The target is a lipocalin-like domain-containing protein from Cytophagales, possibly a single domain of it.

Target sequence: MKNIILAIFFLSLFFSCRPEFEDIRQPESRSAGLSGTWTLSSVFQVDEKAVSKGYPDFVQRIELTEKAGFNDYQLVLNQNSDGRPTSFEEVNSDAPEIIGITSGTWTLDDPDYPQELTFTNEAGKSFTMKISTYLGLAEGELNLSFSRIVDDEPIVTYEYKFVK

Starting nanobody, numbered sequentially along the chain: QVQLQESGGGLVQPGGSLRLSCAASGSSRVFLLMGWYRQDPGKGRELVALINDDGNTFYAGSVKGRFTISRDNAKNTVYLEMSSLKPEDTAVYYCNALAYVGGGGTKQFWGQGTQVTVSS

Co-folded model of the target and the binder:
Amino acid sequence: MKNIILAIFFLSLFFSCRPEFEDIRQPESRSAGLSGTWTLSSVFQVDEKAVSKGYPDFVQRIELTEKAGFNDYQLVLNQNSDGRPTSFEEVNSDAPEIIGITSGTWTLDDPDYPQELTFTNEAGKSFTMKISTYLGLAEGELNLSFSRIVDDEPIVTYEYKFVK
Amino acid sequence: QVQLQESGGGLVQPGGSLRLSCAASGSSRVFLLMGWYRQDPGKGRELVALINDDGNTFYAGSVKGRFTISRDNAKNTVYLEMSSLKPEDTAVYYCNALAYVGGGGTKQFWGQGTQVTVSS
Repeated sequence: MKNIILAIFFLSLFFSCRPEFEDIRQPESRSAGLSGTWTLSSVFQVDEKAVSKGYPDFVQRIELTEKAGFNDYQLVLNQNSDGRPTSFEEVNSDAPEIIGITSGTWTLDDPDYPQELTFTNEAGKSFTMKISTYLGLAEGELNLSFSRIVDDEPIVTYEYKFVK
Repeated sequence: QVQLQESGGGLVQPGGSLRLSCAASGSSRVFLLMGWYRQDPGKGRELVALINDDGNTFYAGSVKGRFTISRDNAKNTVYLEMSSLKPEDTAVYYCNALAYVGGGGTKQFWGQGTQVTVSS
């Protein structure tokens, strides 16, 4: 619509300082919403064979949070001033490892609509997790998952819920 | 290493009862899920019953109402009380247990199996 474009252009001429309009031209990367200090809230193991066979929920999904000692795990995801991923840090005292790399850099498969986070140390060892859902991210909930693959099929999926 | 040892199998007449036991050794860890599977020669292994560490149970439809699974977490032992046994219950019965292992994962452990034969 030609009138909408003209109105936006007309508004930019009337303001000497308009920080809000500078942000309007470029939607913020979704990576800015992923950064922060994330505290692990829950861990579930999903047995994909049990899912496919329609077994009861307590067989399909096994809650590991307290039973495996994940209570004190944090994931620190840093960004630069442009909202792009930089460093990460795994902070765990008695908690089991998830990533298995204490610190390094994190990257996204797609900077605008990421589906995967990849963690890499200085030695080049890497580990990738999926963003299982964006539901709750605006409310400070990050949902990540990792699947073990055998013969091109996922057999076990770990679901991690983080909060900040 | 965790080892599972089944006992209590044998030969029984139709309508009879057996109690299977499976004790885990080599670890003091609590098992998240324990259960029983069975296998006929030439067939796939089928789930019989499962119990979690909170006492939730699941039974295959073919055994529901006749079999009862229970566990003693202090002894890391799972039991299967089998009653009203039928010839089609004849199988090798395998104990299964799921536990945490180092590195933030879980692992399944299997027993060697115990034969149950229901025959006149």

All structures and binding outcomes here are computed predictions, with no experiment behind them.

The first design makes L32→D in CDR1 and F58→D in CDR2. The binder's L32 packs against target I62 and K67, and its F58 against target Y55, P56 and F58. For this binder, the pair is predicted to hinder binding severely. No reliable complex emerges, probably because carboxylates are costly to bury against largely nonpolar surfaces. The starting nanobody remains the current lead.

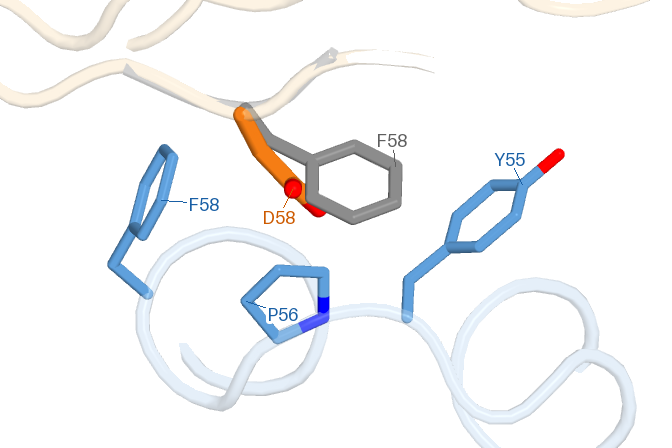
Binder F58→D, overlaid on the earlier pose beside target Y55, P56 and F58, with the old side chain gray, the new one orange and target residues blue. Only one of the repeated predictions is pictured each time, with dashes for its possible hydrogen bonds; the text counts only contacts that most of the models share.

Next come D54→E in CDR2 and G103→L in CDR3. D54 has no consistent contact, and G103 only grazes target E97. With these substitutions, predicted binding gets better. L103 packs against E97, E54 brushes target K67, and the binder's Y100 gains target P96. Leucine plausibly supplies surface that glycine lacks, though E54 may contribute. Both are carried forward.

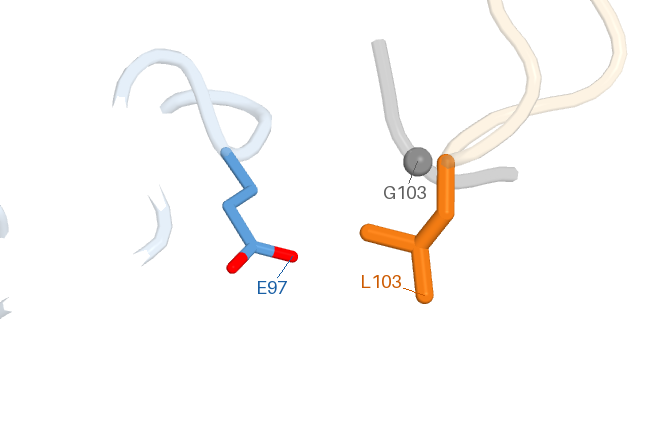
Binder G103→L beside target E97.

The following design combines R29→G in CDR1 with T106→S in CDR3. R29 makes no lasting contact, while T106 packs against target Q45 and hydrogen-bonds to it. Relative to the current lead, the modelled interaction is stronger. G29 stays clear of the target, but S106 keeps the Q45 bond and adds a backbone hydrogen bond with target Y158. The binder's L32 also gains target L64, and its L33 gains I62. Shedding a methyl group may let CDR3 settle closer, although the glycine could matter too. This becomes the current lead.

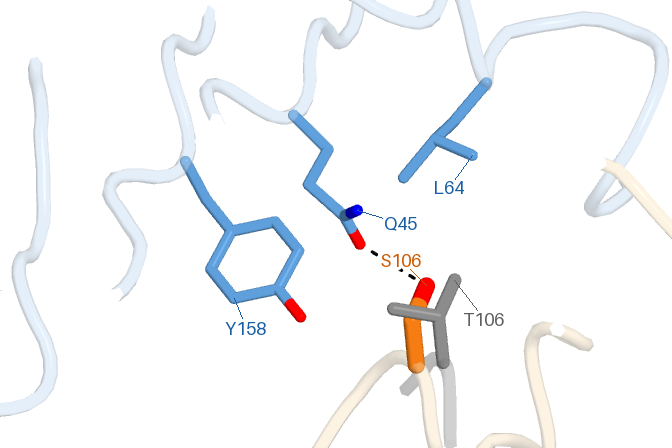
Binder T106→S with target Q45, L64 and Y158.

F31→I, F58→M and G104→E then arrive together. The binder's F31 has no regular partner, its F58 lies on target Y55, P56 and F58, and its G104 skims R148 and Y158. The predicted outcome is a gain in binding. I31 remains uninvolved, M58 covers the same patch, and E104 forms a backbone hydrogen bond with target R148. Binder Y100 reaches target Y158 and L103 reaches I98, while L32, D53 and E54 give up some contact with target K67. Closer engagement of CDR3 may outweigh those losses. All three substitutions are kept.

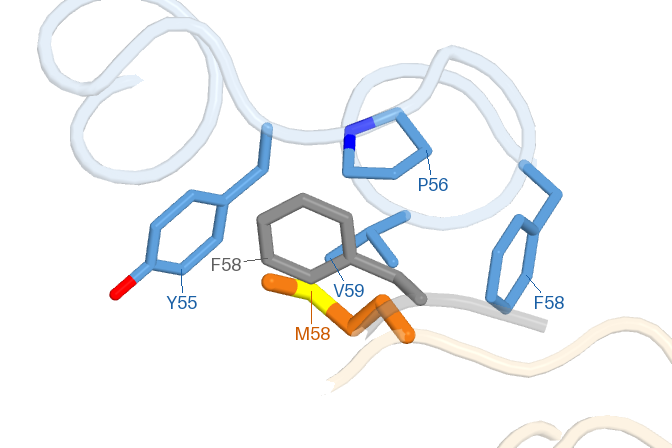
Binder F58→M against target Y55, P56, F58 and V59.

Another design pairs M58→L with Q108→H. M58 rests on the target's Y55, P56 and F58, whereas Q108 in CDR3 makes no stable contact. In predicted binding, this variant is on par with the current lead. L58 meets the same residues and H108 finds no partner, suggesting that the patch accepts more than one nonpolar shape. Neither is retained.

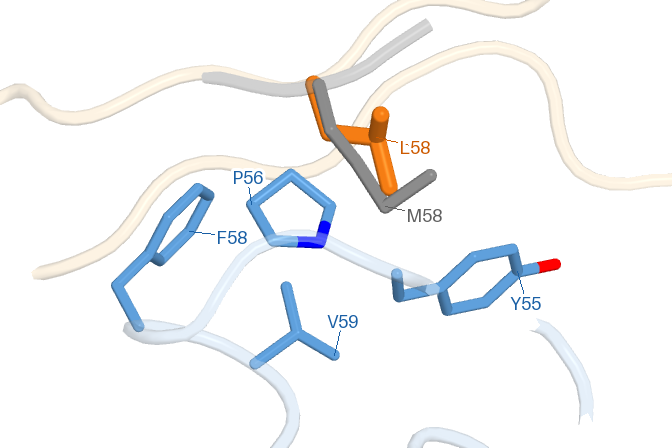
Binder M58→L against target Y55, P56, F58 and V59.

L32→T is tried with L103→M. L32 packs on target I62 and L64, while L103 touches E97, I98 and G100 and has a backbone hydrogen bond with R148. The prediction is reduced binding. T32 holds only I62, and the binder's L33 loses its own I62 contact. M103 adds target I99 but lacks the R148 bond. A shorter, more polar residue at 32 may leave the nonpolar surface poorly covered, though either substitution could be responsible. The current lead stands.

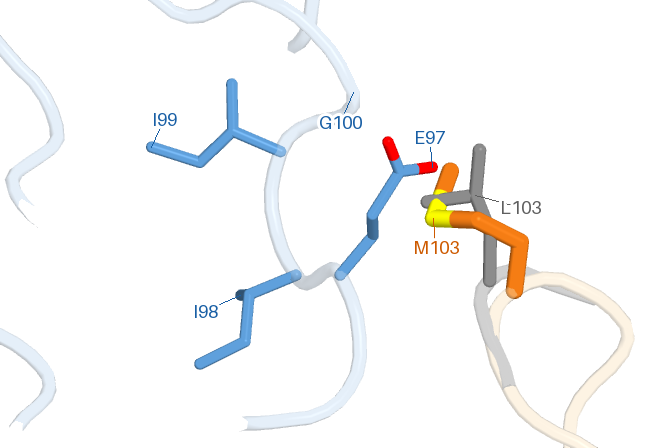
Binder L103→M along target E97, I98, I99 and G100.

The next design alters two CDR3 neighbors, G105→L and S106→R. G105 lightly touches target R148 and Y158, and S106 hydrogen-bonds to Q45 and, through the backbone, to Y158. The pair is predicted to be about neutral for binding. L105 packs on target F146, R148 and Y158. R106 loses the Q45 hydrogen bond, keeps the Y158 bond and forms a salt bridge with target D47. It also makes a backbone bond with R148, whose positive charge lies close to its own. Gains and costs may cancel, and neither substitution is kept.

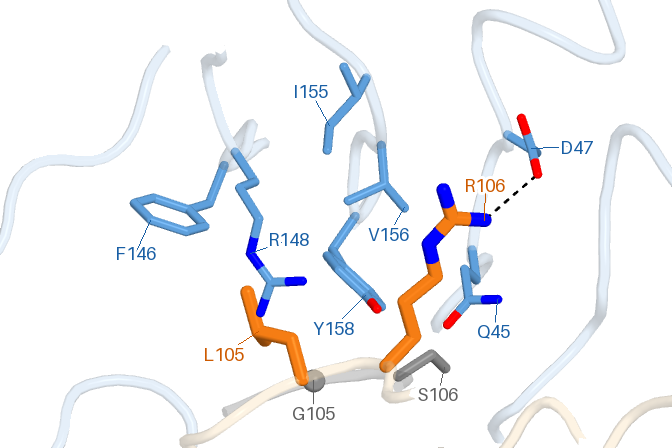
Binder S106→R and G105→L among target Q45, D47, F146, R148, I155, V156 and Y158.

In CDR2, N52→I is combined with T57→F. N52 packs against target F58, which T57 merely brushes. Here, predicted binding gets much worse. The new residues touch F58 much as the old ones do, but binder L33 loses that ring, D53 loses its salt bridge with target K67, and L103 leaves I98. The added bulk may disturb the loop's shape without buying useful packing. The design is set aside.

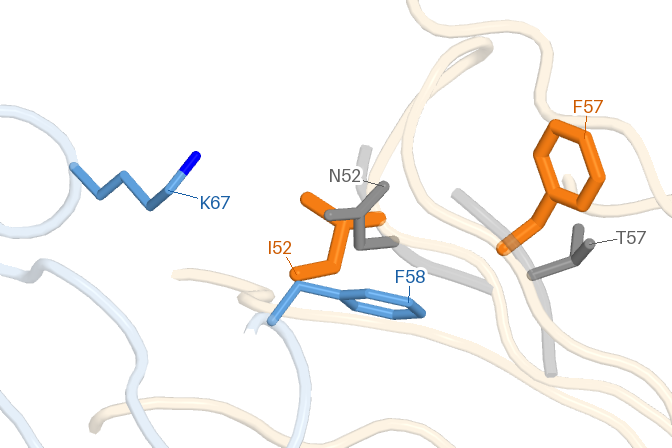
Binder N52→I and T57→F with target F58 and K67.

L32→F, N52→L and S106→L change all three CDRs at once. L32 lies against target I62 and L64, N52 against F58, and S106 bonds with Q45 and Y158. Relative to the current lead, the modelled interaction is far weaker. There is no dependable pose to inspect. Larger side chains may crowd these sites, and leucine cannot replace serine's hydroxyl, but the causes cannot be separated. None is carried forward.

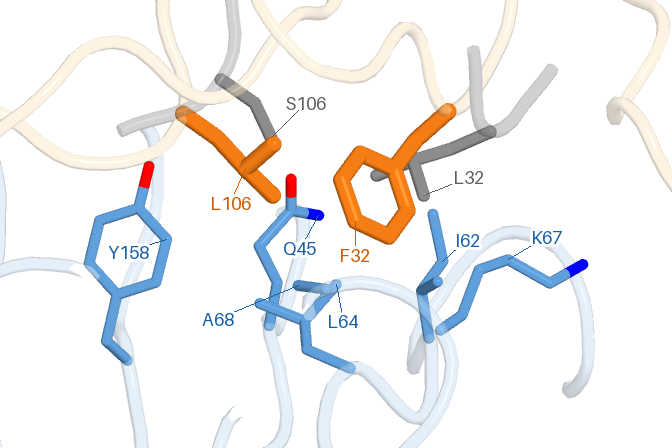
Binder L32→F and S106→L with target Q45, I62, L64, K67, A68 and Y158.

A further design makes M58→F and Y100→F. M58 covers target Y55, P56 and F58, and Y100 in CDR3 packs among L64, A68, F70, P96 and Y158. The computed outcome is no real change in binding. Both phenylalanines keep these contacts, which suggests that the ring at 100 matters more than its hydroxyl, and that methionine at 58 has no special advantage. The current lead is unchanged.

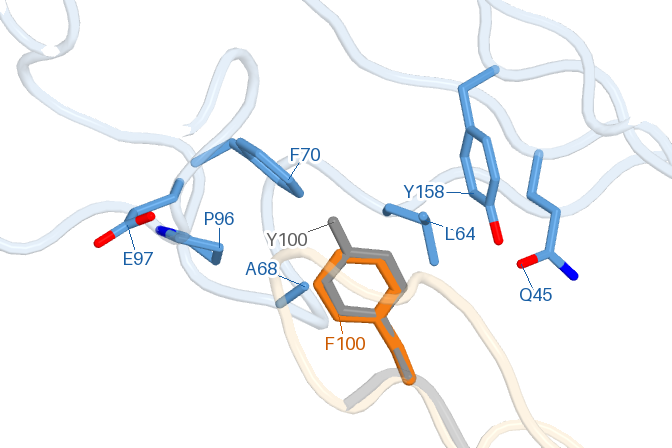
Binder Y100→F among target Q45, L64, A68, F70, P96, E97 and Y158.

L50→T in CDR2 comes with G105→W. L50 packs on target V59, and G105 has only a glancing contact with R148 and Y158. This variant is predicted to be inferior to the current lead. T50 just grazes target F58 and V59. W105 packs on F146, R148 and Y158, but binder L103 loses target G100. Leucine at 105 reaches the same residues without a net gain, so this packing may be too modest a benefit to offset the shortened side chain at 50. Both substitutions are dropped.

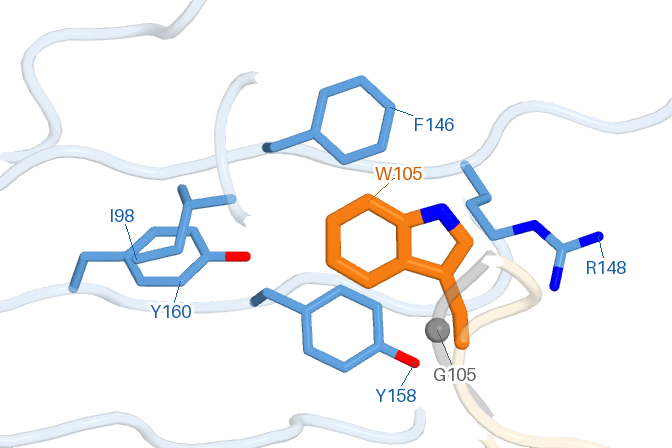
Binder G105→W near target I98, F146, R148, Y158 and Y160.

The next substitutions are N56→S, Y100→R and S106→G. N56 touches target F58, Y100 fills the site around L64, F70 and P96, and S106 bonds with Q45 and Y158. The prediction is sharply reduced binding, and the model settles on no convincing arrangement. Putting a charge in place of the well-packed ring is a likely cause, although the other two changes also remove contacting atoms. The current lead stays.

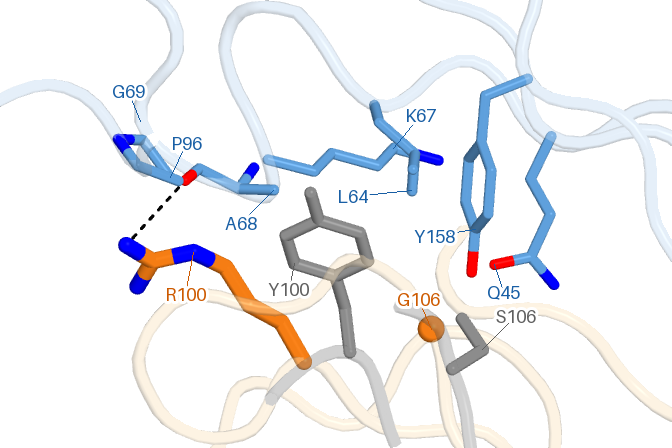
Binder Y100→R and S106→G with target Q45, L64, K67, A68, G69, P96 and Y158.

G105→I and S106→K again replace the glycine that skims target R148 and Y158 and the serine bonded to Q45 and Y158. Together they are predicted to hinder binding greatly. K106 forms a salt bridge with target D47 but keeps neither of serine's bonds, and I105 hardly meets R148. Binder L103 loses target E97 and G100, and E104 loses its R148 bond. Unlike the leucine and arginine pair, this one seems to unseat the loop, perhaps because branched isoleucine restricts the backbone. It is not retained.

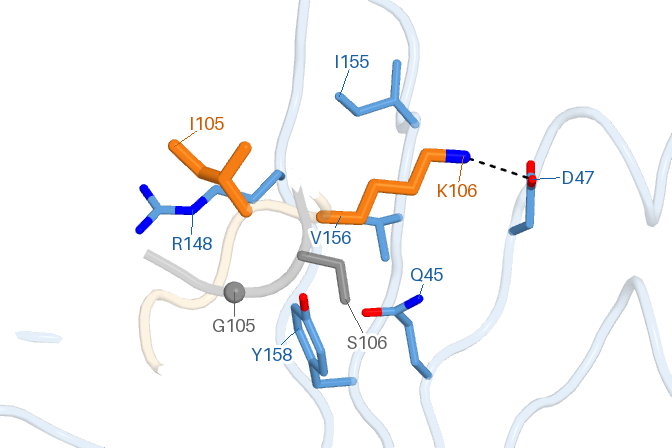
Binder S106→K and G105→I among target Q45, D47, R148, I155, V156 and Y158.

Back in CDR2, a design makes D53→Y and N56→I. D53 forms a salt bridge with target K67, and N56 lies against F58. With this pair, modelled binding gets far worse. Y53 packs on K67 without pairing its charge, and I56 still touches F58. Binder L47 and M58 lose target Y55, and L50 loses V59. This side of the interface appears to loosen, despite new backbone bonds from CDR3 to target Y158. Neither substitution is kept.

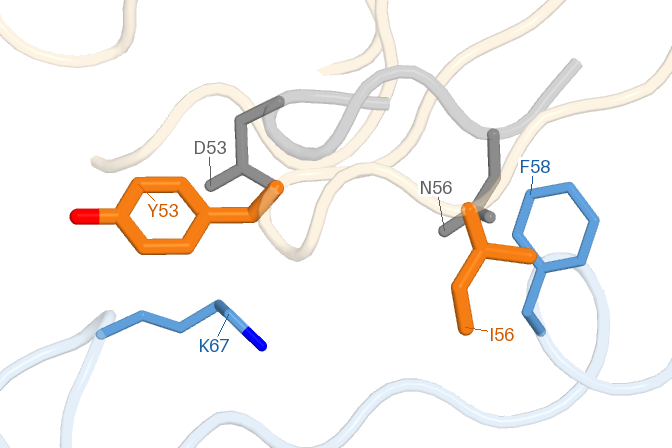
Binder D53→Y and N56→I with target F58 and K67.

L32→M is then paired with M58→W. L32 contacts target I62 and L64, and M58 contacts Y55, P56 and F58. The predicted interaction is much weaker than that of the current lead. Both replacements keep the same partners, so the contacts do not explain the result. Tryptophan may be too large for its site, or methionine may fit less snugly at 32. The design is discarded.

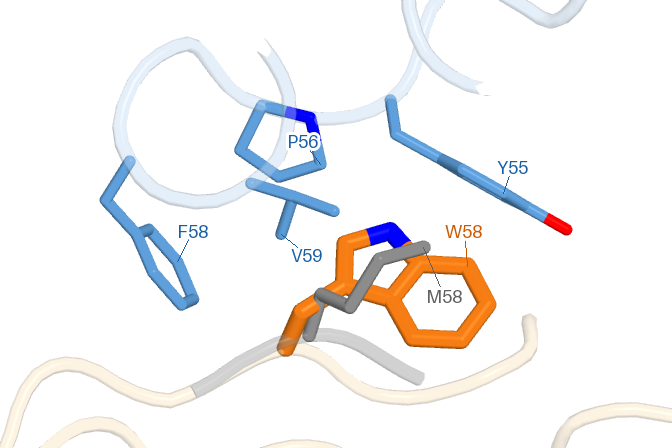
Binder M58→W against target Y55, P56, F58 and V59.

Another design introduces G105→Q and S106→P, where glycine brushes target R148 and Y158 and serine bonds with Q45 and Y158. The expected outcome is a large loss of binding. Q105 hydrogen-bonds to R148, but P106 only packs on Y158. Binder L103 loses target I98 and G100, and E104 loses its R148 bond. Proline has neither a hydroxyl nor a backbone NH, and its rigidity may displace the loop. The current lead holds.

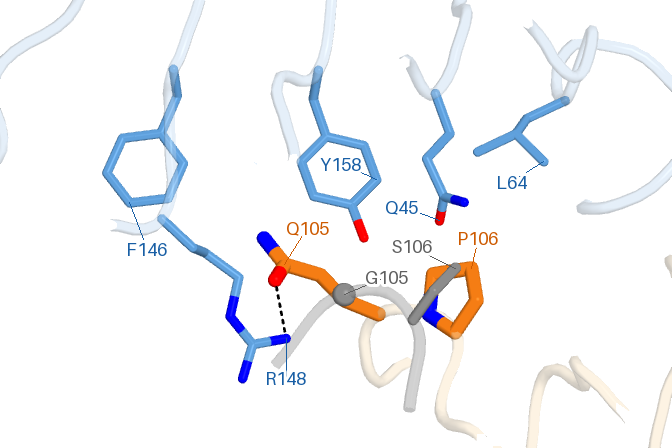
Binder S106→P and G105→Q with target Q45, L64, F146, R148 and Y158.

V30→T in CDR1 is combined with A99→I and V101→L in CDR3. V30 grazes target K67 and A68, while A99 and V101 have no persistent contact. In predicted binding, this variant is superior to the current lead. T30 packs against K67 and hydrogen-bonds to its backbone, adding a polar link with little change in size. I99 and L101 stay off the target, though they might help shape CDR3. All three are kept.

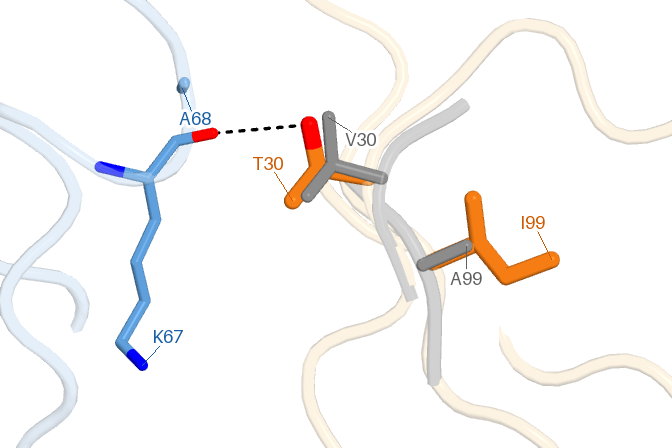
Binder V30→T and A99→I with target K67 and A68.

This design is the best overall, with a confidently modelled interface and far better predicted binding than the start. It carries R29→G, V30→T, F31→I, D54→E, F58→M, A99→I, V101→L, G103→L, G104→E and T106→S.

Final sequence: QVQLQESGGGLVQPGGSLRLSCAASGSSGTILLMGWYRQDPGKGRELVALINDEGNTMYAGSVKGRFTISRDNAKNTVYLEMSSLKPEDTAVYYCNALIYLGLEGSKQFWGQGTQVTVSS

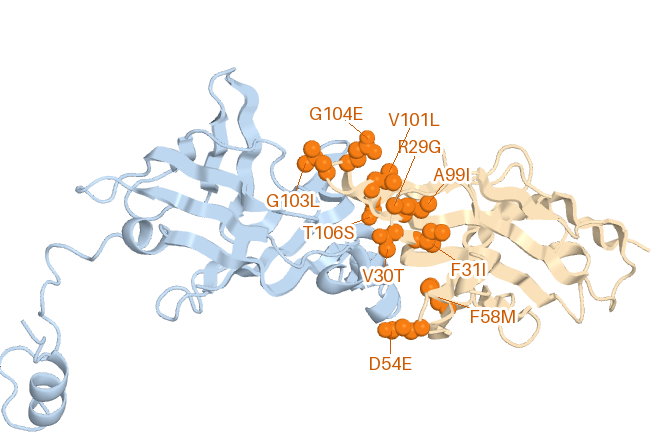
The whole final complex, with the target pale blue, the binder pale orange and side chains that differ from the start as orange spheres.

The predictions favor well-fitted nonpolar packing supported by a few polar links, although every substitution is tested in company. Target Y55, P56, F58, V59, I62 and L64 suit leucines at binder positions 32, 33, 47 and 50, with methionine, leucine or phenylalanine at 58. Asparagines at 52 and 56 fare better beside target F58 than the replacements tried. Target K67 suits aspartate at 53 for its charge and threonine at 30 for its backbone.

In CDR3, the predictions favor tyrosine or phenylalanine at 100, leucine at 103 against target E97 and G100, and backbone bonds from 104 to target R148 and from 106 to Y158. Glycine at 105 with serine at 106 suits this arrangement, and leucine with arginine is tolerated. They disfavor designs that put charge in the nonpolar sites, shorten the leucines at 32 or 50, enlarge 58 to tryptophan, or gain a local contact while pulling CDR3 out of place.